Student: The target is a DUF1659 domain-containing protein from Selenomonas sp.

Target sequence: MVVIPQRSRADDDRAALLRYKGGFIMEAKKEDKTCALKLKCVKGQTESGRDVYTMLTFSHVNPEVADGDMFEVAGLIGRLQEMTVADVVRADSASLVAE

Starting nanobody, numbered sequentially: QVQLVESGGGLVQAGGSLRLSCAASGRTSSIKVTGWFRQAQGKEREFVATIFIKVNFPYYTNSVKGRFTISRDDATNTVYLQMNSLKPEDTAIYYCAAALSYTDANLDSEGFYSYWGQGTQVTVSS

Co-folded model of the target and the binder:
Amino acid sequence: MVVIPQRSRADDDRAALLRYKGGFIMEAKKEDKTCALKLKCVKGQTESGRDVYTMLTFSHVNPEVADGDMFEVAGLIGRLQEMTVADVVRADSASLVAE
Amino acid sequence: QVQLVESGGGLVQAGGSLRLSCAASGRTSSIKVTGWFRQAQGKEREFVATIFIKVNFPYYTNSVKGRFTISRDDATNTVYLQMNSLKPEDTAIYYCAAALSYTDANLDSEGFYSYWGQGTQVTVSS
Repeated sequence: MVVIPQRSRADDDRAALLRYKGGFIMEAKKEDKTCALKLKCVKGQTESGRDVYTMLTFSHVNPEVADGDMFEVAGLIGRLQEMTVADVVRADSASLVAE
Repeated sequence: QVQLVESGGGLVQAGGSLRLSCAASGRTSSIKVTGWFRQAQGKEREFVATIFIKVNFPYYTNSVKGRFTISRDDATNTVYLQMNSLKPEDTAIYYCAAALSYTDANLDSEGFYSYWGQGTQVTVSS
């Protein structure tokens, strides 16, 4: 039986590639983790009044930081500029490699 | 509680580079933000760059983006300001500043920071 564990927030030991036809499953891990903080800002409006967006991207943030700490920093940065911040986005990336 | 000591200032020709250091001592684990301000003769002290320690997130004033890089060495509790492509208008006393908490002040204002170093002179000649 493959019951995919419903693990949504842990580091990726339990999110490793696990489903196979009854055989040994190779464990995988993340390497080369990177993280960016992105602010989706209202840049202006179209002639019809729809918002036009731009992304302010801040690369090389610590990928191990909790979402709450990241969100707090985004608030501090958002106050330093005039555009309305519509969304705060955390973008994480990693390579998957065999153990 | 927290003491900050700057070093690395000096005289350099335009186009040159310097690396400033800000060594922190005392209750360094409580520091959330460390940054740099500068004051040219006859002018008010102005924000240069800061780094959120835990997040490892740098923030720069527009005039130094692409030329200056702020970074941290966790092992030594030292924040660095690498200054490349220096211009005469970068001439100033550079101050390290630290905050142990986030406040309602703006990150680029002096009032955000509670601890200050003594300053180190940077002089860029043409």

Tutor: All structures and binding effects here are model predictions, not experimental findings.

Student: The first trial mutates the binder with N56S+Y59F+T103E+D108M. Better, worse or a tie?

Tutor: Far worse, by prediction, with no reliable pose. Originally N56 in CDR2 hydrogen-bonds to the target's H60 backbone, and Y59 lies against target I77 and L80. In CDR3, the T103 backbone bonds to target R79, and D108 grazes L80. No mutation can be singled out.

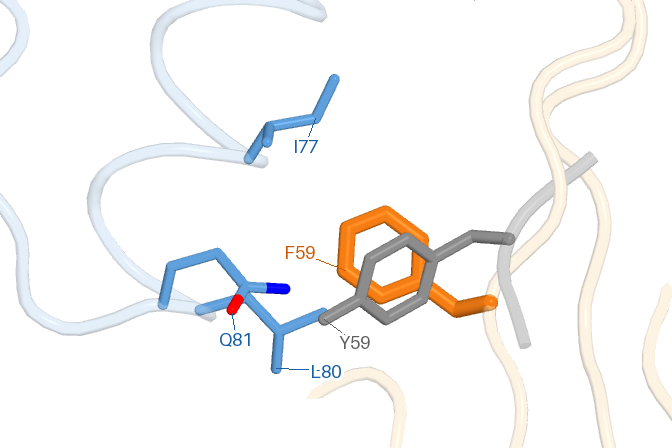
Y59F near I77, L80 and Q81, with the old side chain gray, the new one orange and target residues blue. Throughout, dashed lines are the polar contacts of just the one model drawn; the text counts only contacts that most of the models share.

Student: How does N106Y+L107I compare with the reference, still the starting design?

Tutor: It is predicted to bind better and becomes the reference. Both CDR3 positions keep touching target L80, while Y106 adds target R79 and I107 adds L76. Binder F57 also reaches target L37. Covering more of the helix may help.

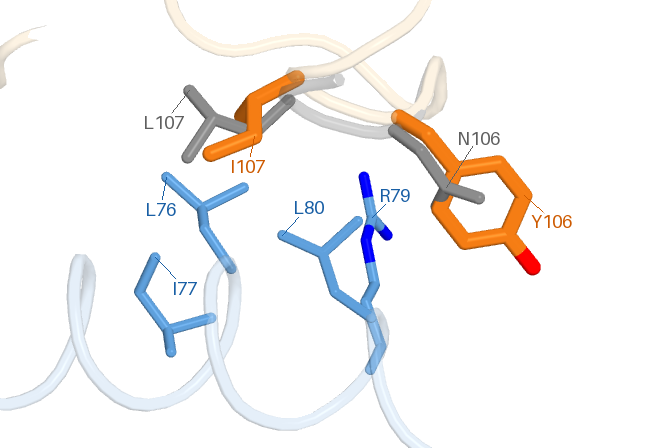
N106Y+L107I beside target L76, I77, R79 and L80.

Student: Would N56A+D104Q impair recognition?

Tutor: Yes, the prediction is worse. Alanine cannot make N56's hydrogen bond to the target's H60 backbone, and binder F57 loses target L37. Q104 preserves D104's backbone bond to target R79, so position 56 is the likelier cause.

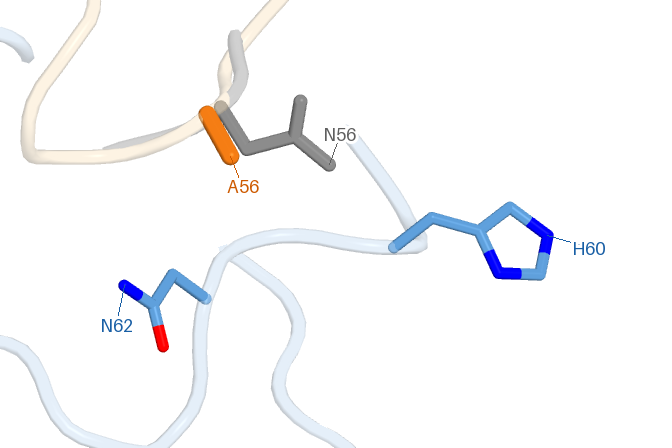
N56A beside target H60 and N62.

Student: Any binding penalty from K54S+V55Y+Y102R+Y106W?

Tutor: A large predicted one, with no dependable pose. Serine cannot keep K54's salt bridge to target D69. Tyrosine may crowd V55's niche among target V61, V65 and V73, and arginine brings charge where Y102 meets target E72 and L76. W106 adds bulk beside target R79 and L80. Any could contribute.

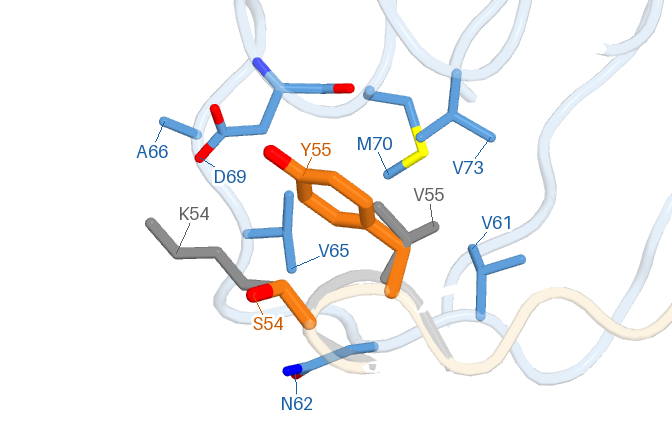
K54S+V55Y laid onto the earlier pose, near target N62, V65, D69 and V73.

Student: Where does F57G+D104S land?

Tutor: Far worse in the model, which cannot place the binder confidently. F57 touches target L37, F58, V73 and I77, and glycine probably empties that spot while loosening CDR2. D104 bonds to target R79 through its backbone, which serine could also do, though its effect isn't isolated.

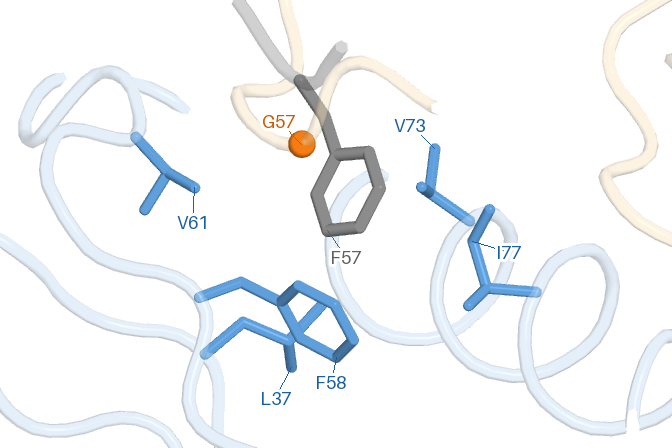
F57G laid onto the earlier pose, near target L37, F58, V73 and I77.

Student: How does F57V alone compare?

Tutor: It is predicted to bind far better and becomes the reference. Valine gives up target L37 and I77, keeps F58 and V73, and picks up V61. A compact, branched hydrophobic group apparently fits here more comfortably than the ring.

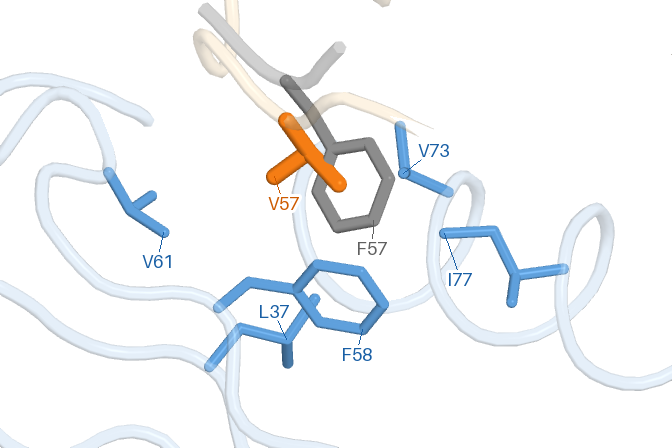
F57V among target L37, F58, V61, V73 and I77.

Student: Would P58D+I107L weaken recognition?

Tutor: No, predicted recognition holds about steady, and the reference stays. Either residue at binder 58 only brushes target F58, and either at 107 rests on target L80. Binder F112 gains target L76, while K54 and V57 lose some packing.

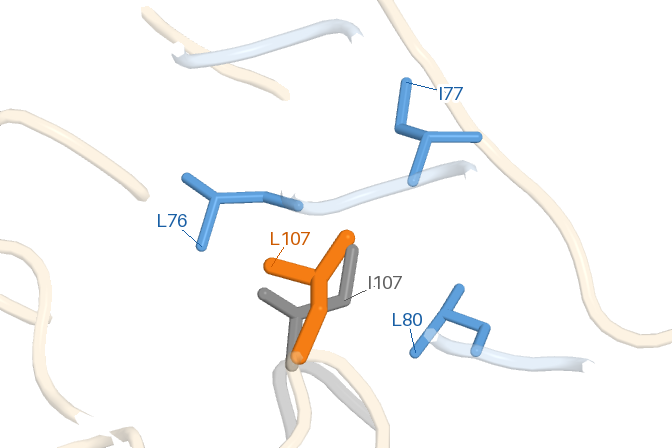
I107L beside target L76, I77 and L80.

Student: Is there a cost to F52I+V55N+P58T+Y106I?

Tutor: A large one is predicted, and no convincing pose emerges. F52 in CDR2 covers target V73, L76 and I77, which isoleucine may not span. Asparagine puts a polar amide where V55 meets target V65 and V73. The changes at peripheral P58 and at Y106, beside target R79 and L80, further blur the cause.

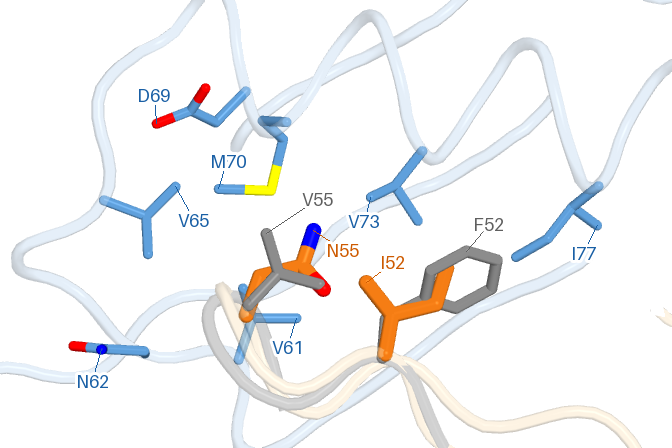
F52I+V55N laid onto the earlier pose, near target N62, V65, V73 and I77.

Student: Better, worse or level for V57F+Y106N+I107F+D108N?

Tutor: Worse, by prediction. The restored F57 trades target V61 for I77, and N106 loses target R79. F107 adds target L76 and N108 settles against L80, yet these don't compensate. Undoing the favorable F57V is a plausible cause.

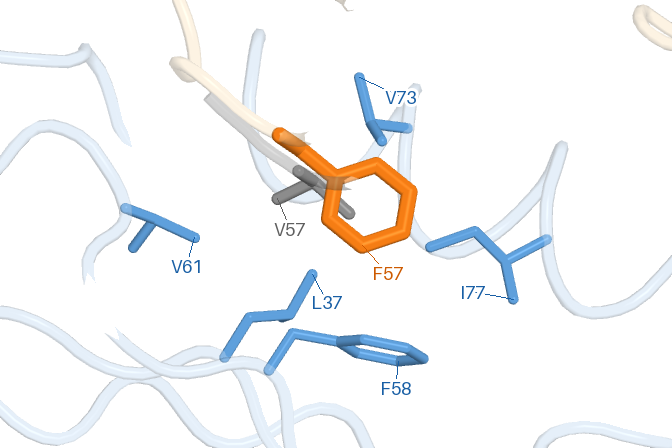
V57F among target L37, F58, V61, V73 and I77.

Student: How does T103N+Y106L measure up?

Tutor: Predicted binding is comparable, so the reference stays. N103 makes a backbone hydrogen bond to target R79, which T103 only grazes in the reference. L106 covers target R79 and L80 as tyrosine does, suggesting that a ring is unnecessary there.

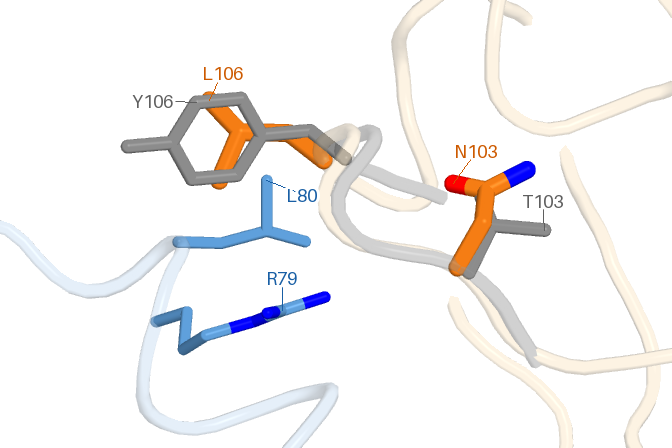
T103N+Y106L beside target R79 and L80.

Student: Would F52P+V57L hurt recognition?

Tutor: Yes, severely in the model, with no trustworthy pose. Proline removes the ring lying on target V73, L76 and I77 and may distort the backbone. Leucine may also fit less well than valine against target F58, V61 and V73.

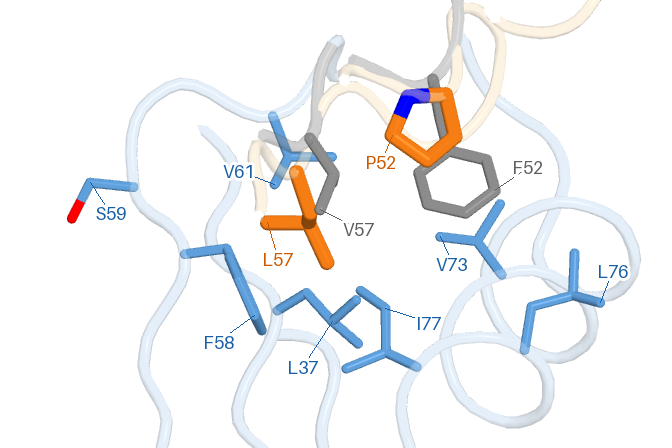
F52P+V57L laid onto the earlier pose, near target F58, V61, V73, L76 and I77.

Student: Any penalty from V55L+Y59W+Y106L+I107P?

Tutor: None; a gain is predicted, and this becomes the reference. L55 keeps its backbone bond to target N62 and its packing on V65 and V73, adding V61, D69 and M70. W59 replaces tyrosine's hydrogen bond to target Q81 with packing, keeps I77 and L80, and adds F58. L106 and P107 preserve their predecessors' contacts, while binder K54 and V57 lose some packing. Fuller coverage by L55 and W59 may explain the gain, but neither is isolated.

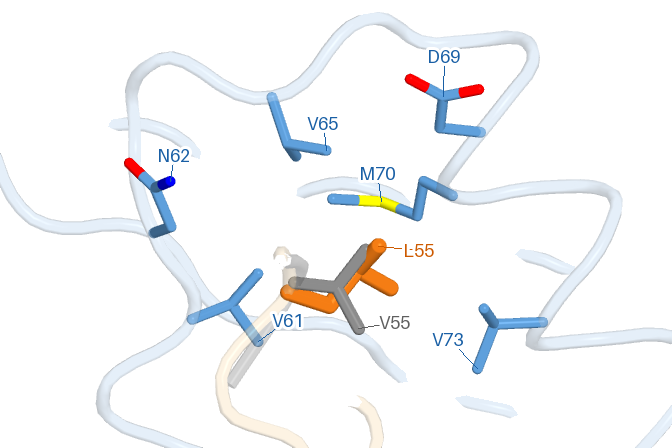
V55L among target V61, N62, V65, D69, M70 and V73.

Student: What is the verdict on F52T+D104W?

Tutor: Far worse, the model predicts. T52 keeps target V73 but loses L76, and W104 loses the backbone bond to target R79. Binder V57 gains target V73 and I77, apparently too little to make up for that.

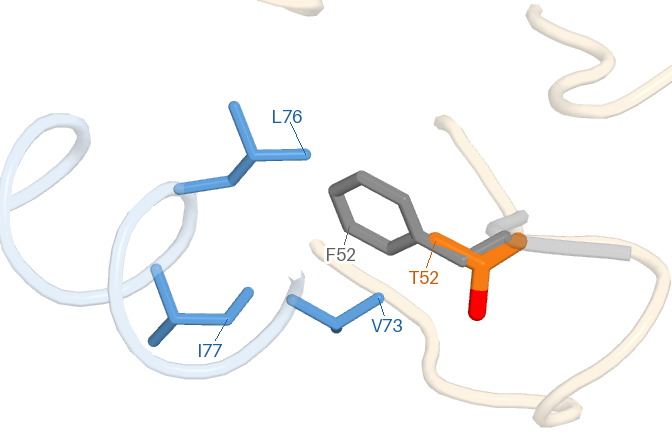
F52T beside target V73, L76 and I77.

Student: How does Y102L compare with the reference?

Tutor: About equally in predicted binding, so it isn't kept. Leucine lies against target E72 and L76 just as tyrosine does, suggesting that nonpolar bulk matters more here than the ring or hydroxyl.

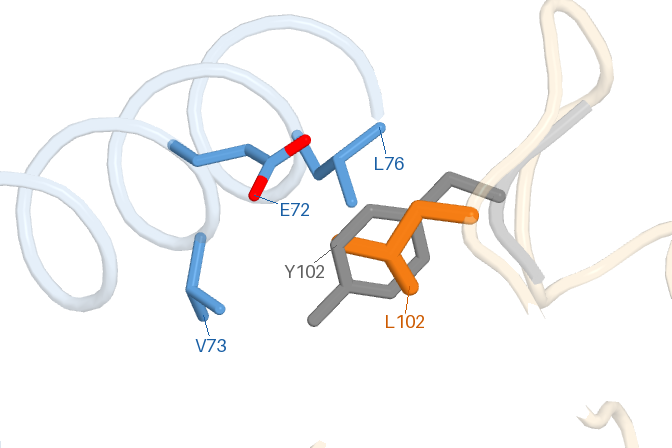
Y102L beside target E72, V73 and L76.

Student: Would F52L+L55F+V57L+Y102L impair recognition?

Tutor: Yes, the prediction is far worse, without a credible pose. Y102L is tolerated alone, which points toward CDR2. Position 52 loses its ring over target V73 and L76, while larger side chains may crowd 55, near target V65 and M70, and 57, near target F58.

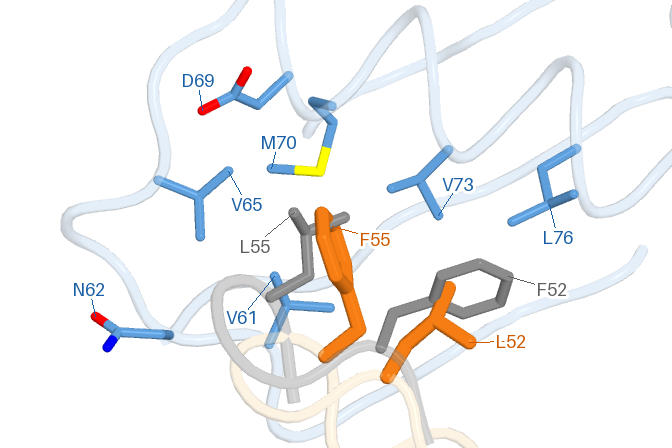
F52L+L55F near target V61, V65, M70, V73 and L76.

Student: Does L55I+D104N+P107F+D108S carry a penalty?

Tutor: Yes, a predicted one. I55 loses target D69 but retains leucine's other contacts. N104 and S108 keep their contacts with target R79 and L80, respectively. F107 adds target L76 and I77, and binder T103 and A105 gain backbone bonds to R79. The contacts don't readily explain the decline.

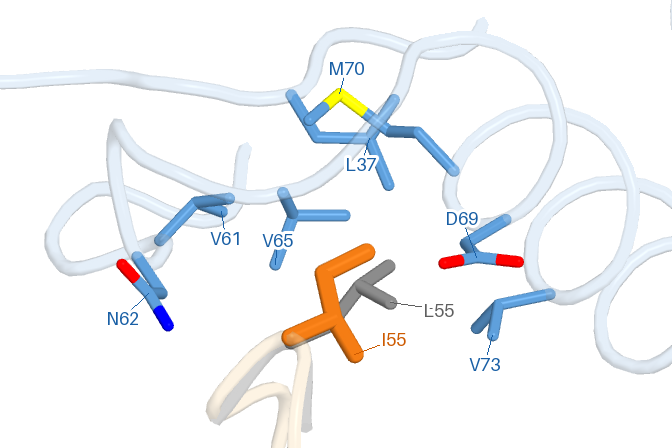
L55I among target V61, N62, V65, D69, M70 and V73.

Student: Is W59L better, worse or a tie?

Tutor: Worse, by prediction. Leucine still touches target F58 and I77 but no longer reaches L80 or Q81. Tryptophan's broad ring seems valuable for spanning the target's strand and the end of its helix.

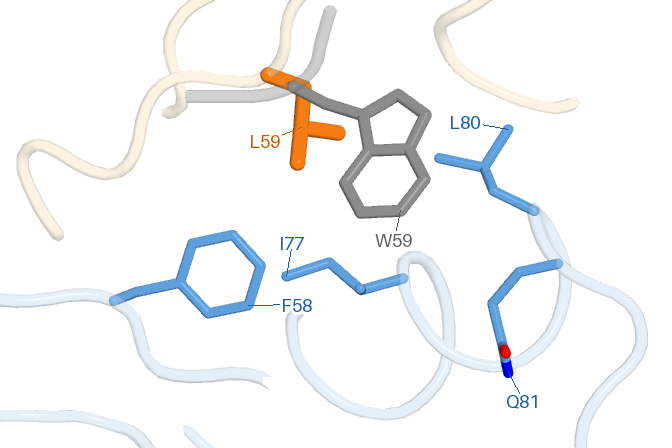
W59L beside target F58, I77, L80 and Q81.

Student: How does F52L+V57T+P58V+D108E fare against the reference?

Tutor: It is predicted to bind far worse, and its pose is uncertain. The ring over target V73 and L76 is gone, and threonine brings a hydroxyl beside target F58. P58V frees the binder's backbone, while D108E lengthens an acid next to target L80. Their shares can't be separated.

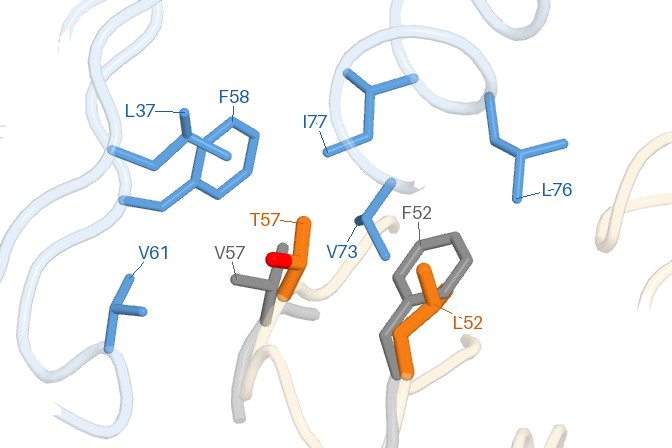
F52L+V57T laid onto the earlier pose, near target F58, V61, V73 and L76.

Student: Which design is best overall?

Tutor: The one carrying V55L+F57V+Y59W+N106L+L107P. It is predicted to bind far better than the start, with a confidently modelled interface.

Its sequence: QVQLVESGGGLVQAGGSLRLSCAASGRTSSIKVTGWFRQAQGKEREFVATIFIKLNVPWYTNSVKGRFTISRDDATNTVYLQMNSLKPEDTAIYYCAAALSYTDALPDSEGFYSYWGQGTQVTVSS

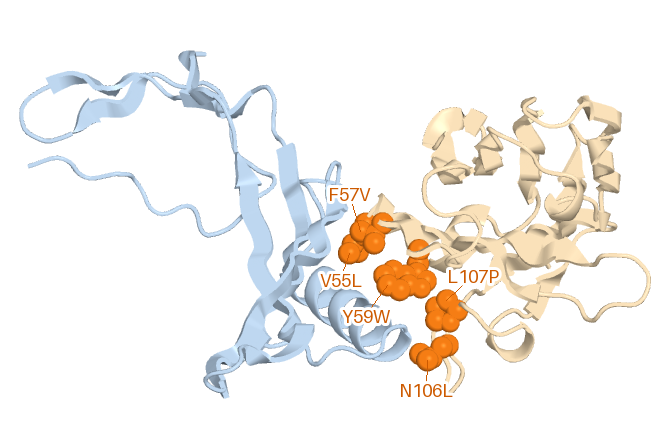
The final complex, with the target pale blue, the binder pale orange and side chains that differ from the start as orange spheres.

Student: What does this target want from a binder?

Tutor: The predictions favor well-fitted hydrophobic cover over the target's helix, around V73, L76, I77 and L80, and over nearby F58, V61 and V65. In CDR2 that means phenylalanine at 52, leucine at 55, compact valine at 57 and broad tryptophan at 59. The best design also keeps K54's salt bridge to target D69, backbone bonds to target N62, and N56's bond to the target's H60 backbone.

CDR3 seems more forgiving. Tyrosine or leucine serves at 102, against target E72 and L76, and at 106, against R79 and L80. The backbone at 104 bonds to target R79, while P107 and D108 rest on L80.

The predictions argue against phenylalanine at 57 and leucine at 59. Every variant replacing F52, or putting an aromatic or polar residue at 55, also fares far worse in the model, though always alongside other mutations. Extra contacts alone do not ensure a predicted gain.